The target was the UPF0122 protein from Fusobacterium animalis: MILDKFVEIANLFEIYSSLLSEKQKEYLEDHFENDLSLSEIAKNNNVSRQAIYDNIKRGIALLYDYEDKLKFYQIKKT

The starting nanobody, numbered sequentially along its chain, was: QVQLQESGGGLVQPGGSLRLSCAASGTTDGFLFAGWYRQAPGKERELVASIDMRSSTSYAESVEGRFTISRDNVKNTLYLQMNSLKPEDTAMYYCRDFLNDSWGQGTQVTVSS

This is the structural model for those sequences.
């Protein structure tokens, strides 16, 4: 279900967050771990909501790209 | 800011098919994490299908094999193909964009025996 997909992102973040930019790491943590909305993150950082959305989208794409190449989550899961 | 509008609901006989659409406006990024929920009268809204940014899909057991979620990010549209419909599929159907935390207004699906 959709909750399982968010848990997957959180696990990928735990494994690969050191490879993300500081802002990607911060925004992903704010949204997925601290339950801040995109609007709240945007307000806290004085940027547009669209900028937060774009950054989070790129960060998640990087997490999956790293997993496609490295497979550390797949190995950990088995 | 992101607005979602469902369409494609209607009245259908058991065994029939419908294709629901959900158009997104207010963004050009398409659907990354999205799903379809349904709510029958007197029941809680339940997730019936979801799709992630890598096109991995998941379905509620009650609809597995009969419903197919898909998207077209060129058109910013999410779809639910519903086949082999049953009276218990009767509900208001809602799309949701999980990253923007947005809901549509709903489209009614009625399967009459």
């Amino acid at each position: 279900m959709i909750l399982d997909k968010f848990v997957e992102i959180a696990n990928l973040f735990e494994i690969y967050s050191s490879l993300l930019s500081e802002k990607q790491k911060e925004y992903l943590e704010d949204h997925f771990e601290n339950d801040l909305s995109l609007s709240e993150i945007a307000k806290n950082n004085n940027v547009s909501r669209q900028a937060i959305y774009d950054n989070i989208k790129r960060g998640i794409a990087l997490l999956y790209d790293y997993e496609d190449k490295l497979k550390f989550y797949q190995i950990k899961k088995t | 800011q992101v607005q979602l509008q469902e369409s494609g609901g209607g009245l259908v006989q058991p065994g029939g098919s419908l294709r629901l659409s959900c158009a997104a406006s207010g963004t050009t990024d398409g659907f990354l994490f999205a799903g379809w929920y349904r709510q029958a009268p007197g029941k809680e809204r339940e997730l019936v299908a979801s799709i992630d940014m890598r096109s991995s899909t998941s379905y509620a057991e009650s609809v597995e094999g009969r419903f197919t979620i898909s998207r077209d990010n060129v058109k910013n549209t999410l779809y639910l193909q519903m086949n082999s419909l049953k009276p218990e599929d009767t509900a208001m159907y809602y799309c949701r964009d999980f990253l923007n935390d947005s809901w549509g207004q709903g489209t009614q699906v009625t399967v009459s025996s």

All structures, and all verdicts on whether a mutation strengthened, weakened or maintained binding, were computed rather than measured.

## Candidate 1: D52V

D52V came out behind the starting design in the prediction. In the binder's CDR2, Asp52 had rested against the target's Lys5 and formed a salt bridge with it. With valine there, the complex could not be modelled reliably. Valine offers lysine no countercharge, which suggested that the ion pair helped to seat the loop. The starting design remained the running best.

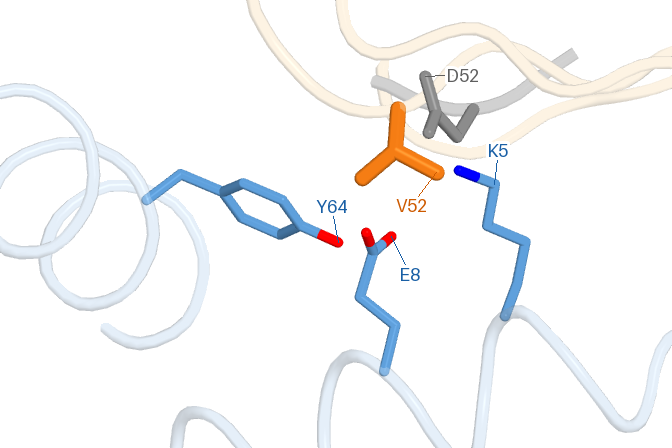
D52V near the target's Lys5, Glu8 and Tyr64, with the old side chain gray, the new one orange and target residues blue. Throughout, dashed lines are the polar contacts of just the one model drawn; the text follows the consensus of the predictions, so the two can differ.

## Candidate 2: G26H, L32I, S58E

Together, G26H, L32I and S58E gave a large predicted gain. In CDR1, His26 grazed the target's Gln50, where glycine had lacked a steady partner, and Ile32 kept leucine's contact with target Lys57 but left Tyr53. Glu58 in CDR2, like the serine before it, only brushed target Met1 and Lys5.

The binder also shifted. Its Val2 settled against target Tyr53, and its Val2 and Gly30 gained backbone hydrogen bonds to target Gln50 and Lys57, respectively. Binder Phe33 lost contact with target Ile9 and Ile60, and binder Met53 also left Ile60. The new seating may have supplied the gain, but no single mutation could be credited. This candidate became the running best.

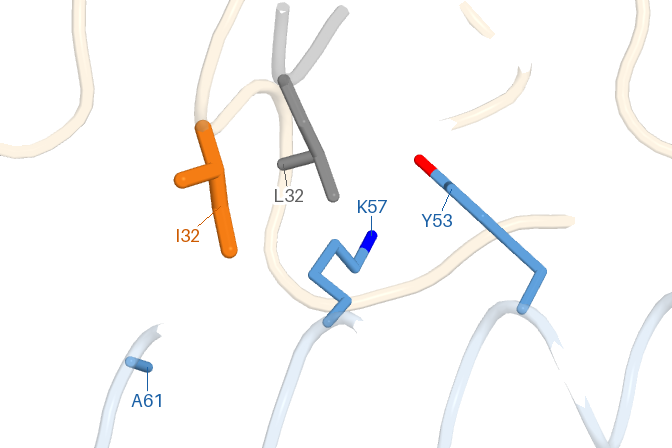
L32I beside the target's Tyr53, Lys57 and Ala61.

## Candidate 3: T27V, S56Y, N100A

The candidate carrying T27V, S56Y and N100A was expected to be a stronger binder. In CDR3, Ala100 gave up asparagine's side-chain hydrogen bond to target Arg49 but retained the backbone bond and the packing against target Tyr53. Val27 in CDR1 and Tyr56 in CDR2 met the target only lightly. Elsewhere, binder Gln1 gained a backbone hydrogen bond to target Gln50, and binder Leu99 closed onto target Tyr53 and Ile56, perhaps outweighing the lost bond. All three mutations were carried forward.

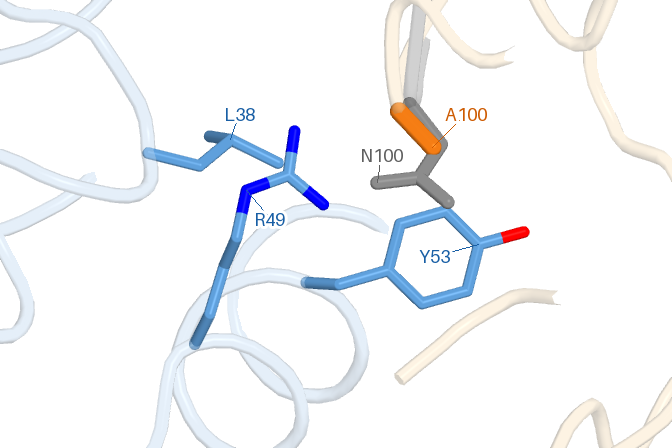
N100A with the target's Leu38, Arg49 and Tyr53.

## Candidate 4: Y56F, D97N, L99E

Y56F, D97N and L99E brought a large predicted loss and were discarded. No dependable pose emerged. In CDR3, Leu99 had nestled among target Tyr53, Ile56, Lys57 and Ile60, while Asp97 had hydrogen-bonded to Tyr53. Binder Tyr56 had merely skimmed target Lys5. Placing glutamate's charge in a largely nonpolar patch was a plausible cause, although neutralizing Asp97 could also have contributed.

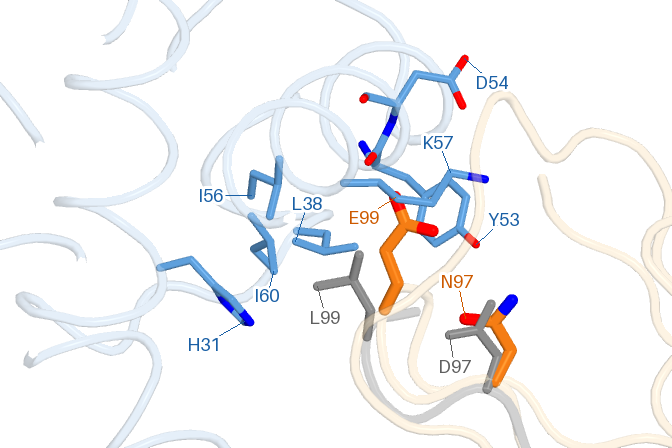
L99E and D97N overlaid on the earlier pose, among target residues including Tyr53, Ile56, Lys57 and Ile60.

## Candidate 5: H26G, V27T, T57P

With H26G, V27T and T57P, the prediction was about level with the running best, which was retained. Binder Gly26 preserved the backbone hydrogen bond to target Gln50, and Pro57 in CDR2 found no steady partner. Binder Thr27 lay against target Tyr53 and hydrogen-bonded to Asp54 and Lys57, while binder Asp29 gained a salt bridge to target Arg58. These additions yielded no net benefit, possibly because exposed polar groups must give up bonds to water to pair with each other.

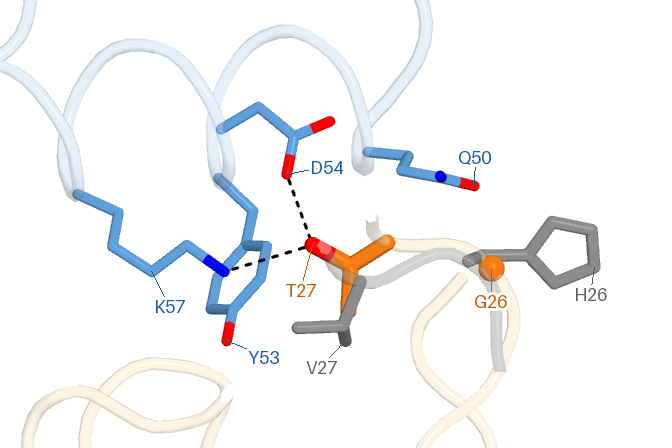
V27T and H26G alongside the target's Gln50, Tyr53, Asp54 and Lys57.

## Candidate 6: I32Q

I32Q came out far behind in the prediction. Ile32 in CDR1 had covered both Lys57 and Ile60 of the target, whereas glutamine held only Lys57. The binder moved, gaining a salt bridge from its Asp29 to Lys57 and contacts from its Phe33 to target Ile9 and Ile60, but its Gln1 and Val2 lost their hold on target Gln50 and Tyr53. A nonpolar side chain here thus appeared to support the wider pose, and isoleucine stayed.

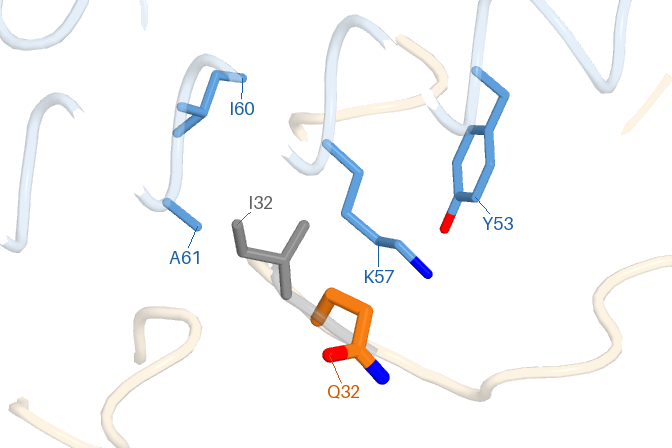
I32Q next to the target's Tyr53, Lys57, Ile60 and Ala61.

## Candidate 7: H26G, I32Y, F98Y

Combining H26G, I32Y and F98Y was expected to make a much weaker binder, so none was kept. Binder Tyr32 touched target Lys57 but not Ile60, as glutamine had. Binder Gly26 still bonded to target Gln50, and Tyr98 in CDR3 still leaned on target Ile2. The binder also lost Val2's backbone bond to Gln50 and Met53's contact with target Lys5. The repeated loss of Ile60 pointed to position 32, without excluding a cost from the hydroxyl added at 98.

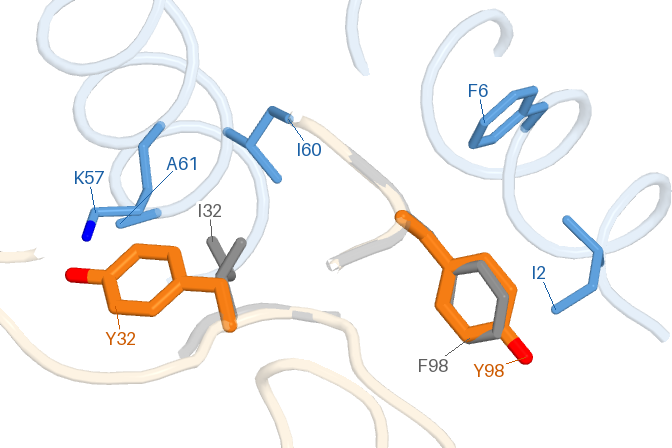
I32Y and F98Y with the target's Ile2, Phe6, Lys57, Ile60 and Ala61.

## Candidate 8: H26G, T28G, A100L

For H26G, T28G and A100L, the result was a predicted loss. Binder Leu100 stayed against target Tyr53 but lacked alanine's backbone bond to Arg49. The binder's Gln1 and Val2 lost their bonds to target Gln50, and its Leu99 left target Ile56, so the larger residue may have displaced CDR3. In CDR1, Gly26 kept its bond, and Val27, Gly28 and Asp29 gained contacts with target Tyr53, Lys57 and Arg58, respectively, apparently without compensating. The running best stood.

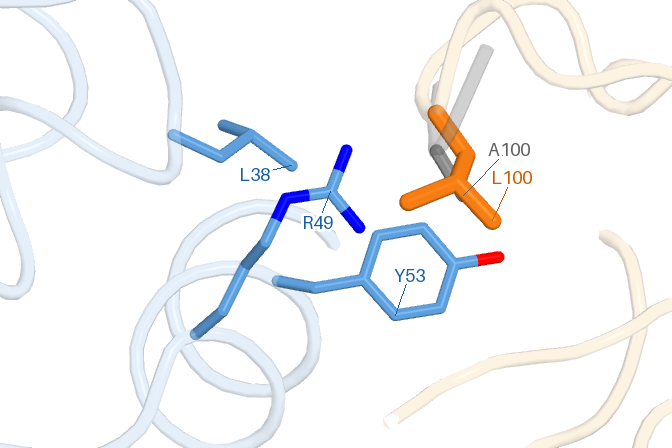
A100L near the target's Leu38, Arg49 and Tyr53.

## Candidate 9: H26G, V27T, A100D

H26G, V27T and A100D came out behind in the prediction and were set aside. Binder Asp100 kept alanine's contacts and added a salt bridge to target Arg49. In CDR1, Gly26 and Thr27 behaved as in candidate 5, and Thr28 and Asp29 made polar contacts with target Arg58. However, binder Leu99 withdrew from target Ile56 and Lys57. As with leucine at position 100, looser packing of its neighbor may have cost more than the new bonds returned.

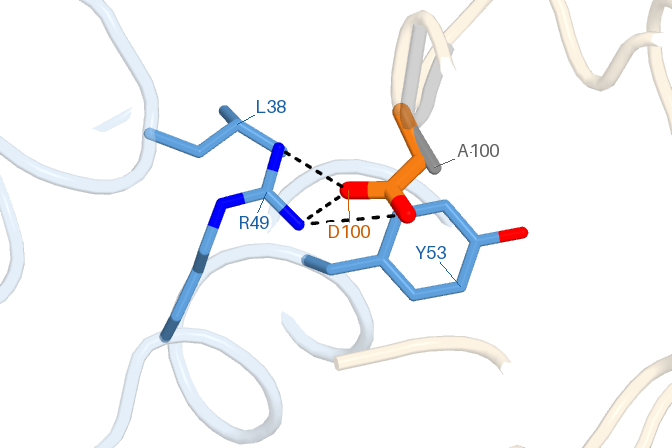
A100D beside the target's Leu38, Arg49 and Tyr53.

## Candidate 10: G30D, R54I, D97N

The mutations G30D, R54I and D97N produced a large predicted loss, and the binder could not be placed with confidence. Each altered a contact residue in a different loop. Binder Gly30 had made a backbone bond to target Lys57, binder Arg54 had lain on target Tyr64 and paired with Asp68, and binder Asp97 had bonded to target Tyr53. D97N had now appeared in two heavy losses, though never alone. The running best was unchanged.

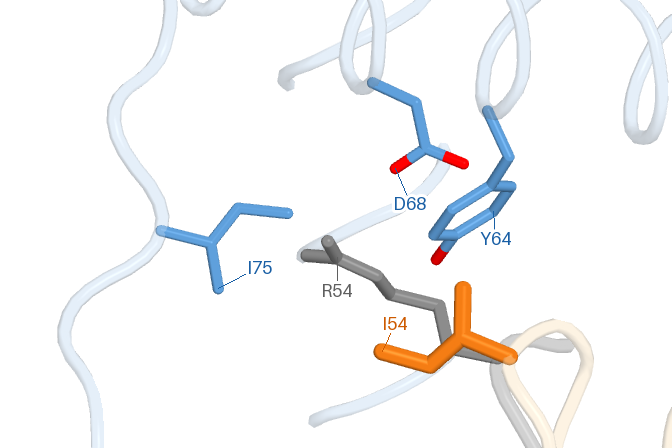
R54I overlaid on the earlier pose, with the target's Tyr64, Asp68 and Ile75.

## Candidate 11: D29W

D29W was expected to be a far weaker binder and was not adopted. Asp29 in CDR1 had only grazed target Lys57. Tryptophan made a backbone hydrogen bond to that lysine and spread over it and target Ala61, while binder Val27 gained packing against target Tyr53. The contacts, which only increased, did not explain the loss.

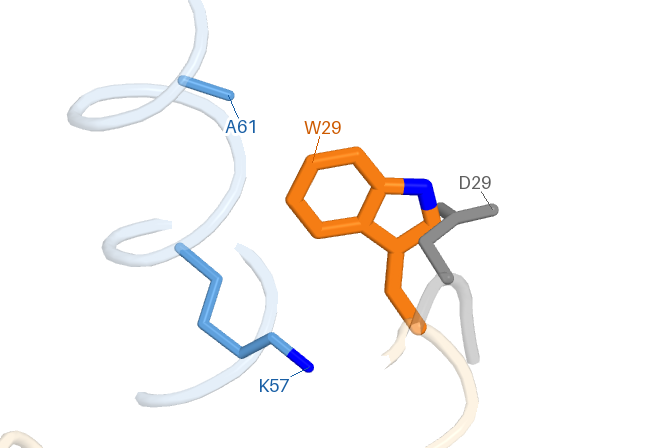
D29W with the target's Lys57 and Ala61.

## Candidate 12: F31M

F31M came out ahead in the prediction and became the running best. Phe31 in CDR1 had made no lasting contact, and methionine just reached target Tyr53. Meanwhile, binder Val2 lost its backbone bond to target Gln50, and binder Met53 left target Lys5. These changes hardly accounted for the gain, although a more flexible side chain may have let the loop settle more easily.

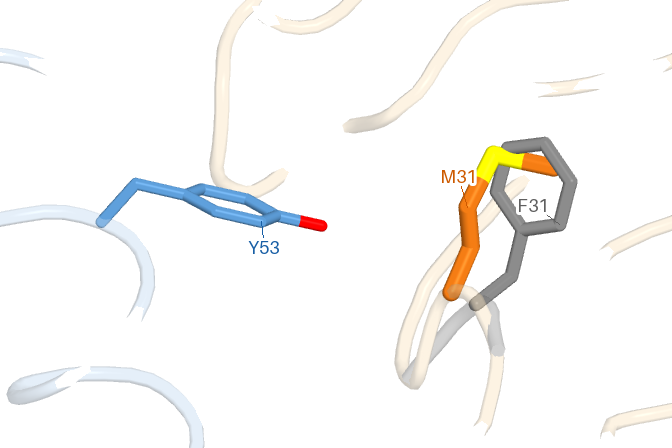
F31M next to the target's Tyr53.

## Candidate 13: T28E, I32Y, A100W

Introducing T28E, I32Y and A100W led to a large predicted loss. Binder Glu28 lost the backbone bond that threonine now made to target Lys57, and binder Tyr32 exchanged target Ile60 for Ala61. Trp100 in CDR3 covered target Arg49, Gln50 and Tyr53 but forfeited the backbone bond to Arg49. The pose changed, adding some CDR1 contacts while separating binder Gln1, Val2 and Phe33 from target Gln50, Tyr53 and Ile2, respectively. The bulky rings may have prevented the earlier seating, and the candidate was dropped.

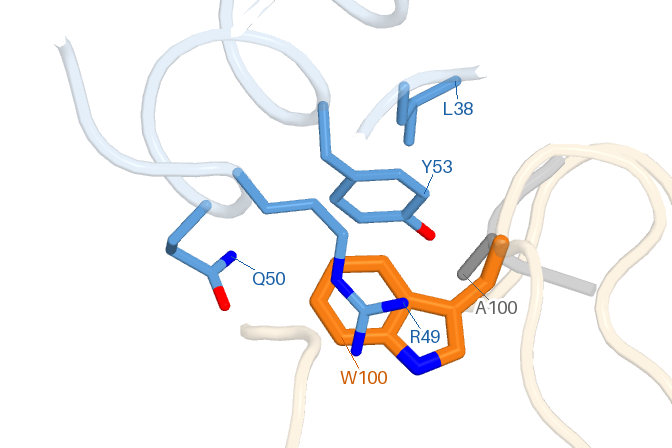
A100W among the target's Leu38, Arg49, Gln50 and Tyr53.

## Candidate 14: R54G

On its own, R54G came out far behind in the prediction. In the running best, Arg54 of CDR2 lay against target Tyr64, though it no longer paired with Asp68. Glycine made no steady contact. The cost probably reflected the removal of a long side chain from the aromatic ring, perhaps along with a more mobile loop. Arginine was retained.

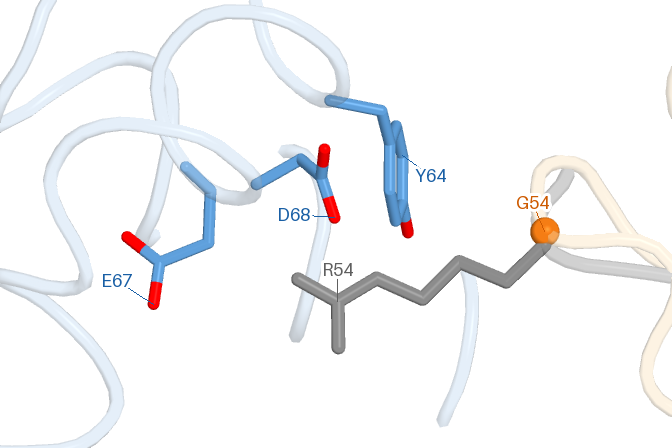
R54G near the target's Tyr64, Glu67 and Asp68.

## Candidate 15: D97Y

D97Y gave a large predicted loss and was rejected. Asp97 in CDR3 had both touched and hydrogen-bonded to target Tyr53, and the tyrosine variant had no reliable pose. This mutation isolated the position, suggesting that a small, charged hydrogen-bond acceptor suited it much better than a bulky ring.

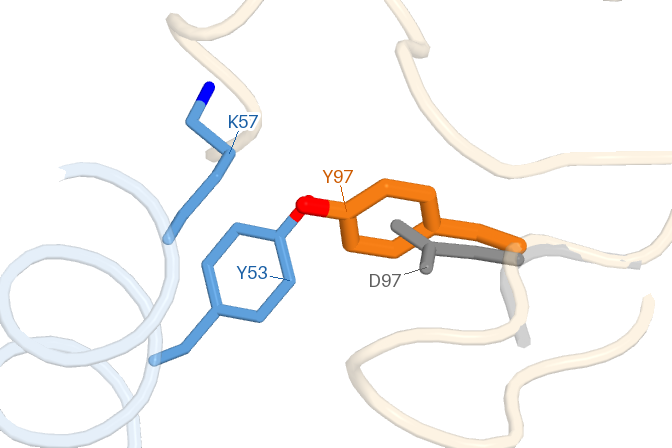
D97Y overlaid on the earlier pose, beside the target's Tyr53 and Lys57.

## Candidate 16: R54M, E58Y, D97H

With R54M, E58Y and D97H, the nanobody was expected to be a much weaker binder, and the running best held. Its position on the target was uncertain. Binder Glu58 had hydrogen-bonded to the backbone of target Met1, while binder Arg54 and Asp97 had engaged target Tyr64 and Tyr53. Replacing Asp97 was again a likely contributor, but the effects could not be separated.

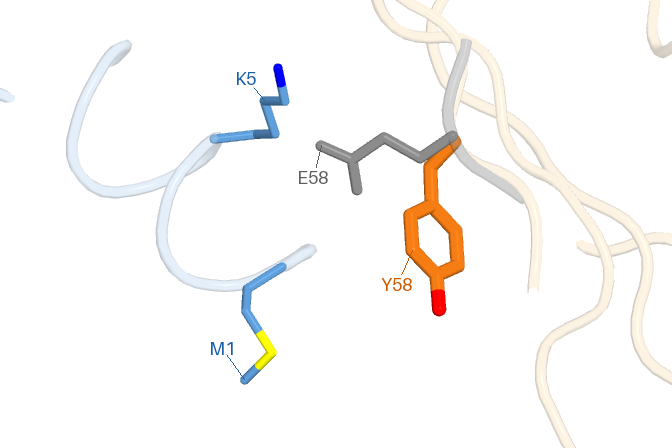
E58Y overlaid on the earlier pose, with the target's Met1 and Lys5.

## What the predictions favored

The overall best was candidate 12, which carried G26H, T27V, F31M, L32I, S56Y, S58E and N100A and came out far ahead of the start in the prediction: QVQLQESGGGLVQPGGSLRLSCAASHVTDGMIFAGWYRQAPGKERELVASIDMRSYTEYAESVEGRFTISRDNVKNTLYLQMNSLKPEDTAMYYCRDFLADSWGQGTQVTVSS

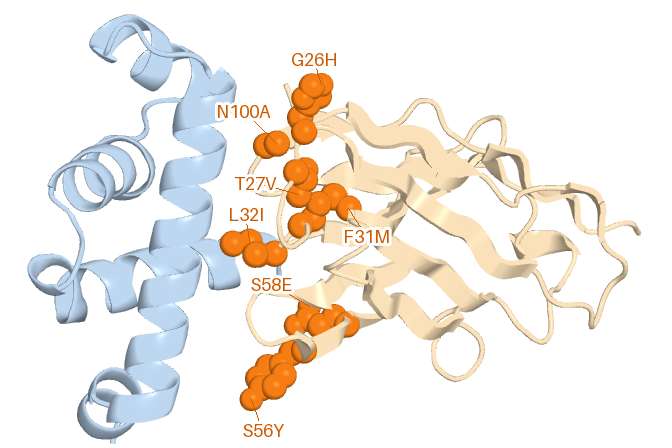
The whole final complex, with the target pale blue, the binder pale orange and side chains that differ from the start shown as orange spheres.

The predictions favored a binder that covered the target's Tyr53, Ile56, Lys57 and Ile60 with aliphatic side chains, here Ile32 and Leu99, and offered Tyr53 a hydrogen bond from Asp97. Every candidate lacking that aspartate fell far behind. Around this core, backbone hydrogen bonds joined binder positions 1 and 26 to target Gln50, 28 and 30 to Lys57, and 100 to Arg49. Designs with a small alanine at 100 fared best.

Beside this patch, the favored binder enclosed target Ile2 with the nonpolar Phe33, Leu47 and Phe98, and laid its Met53 against target Ile9 and Tyr64. Single mutations supported keeping the acidic Asp52 opposite target Lys5 and the long Arg54 against target Tyr64.

The predictions disfavored glutamine at binder position 32 and tryptophan at 29, as well as combinations containing tyrosine at 32, glutamate at 99, or leucine, aspartate or tryptophan at 100. Preserving the nonpolar packing and the overall seating generally served predicted binding better than adding salt bridges or large rings around them.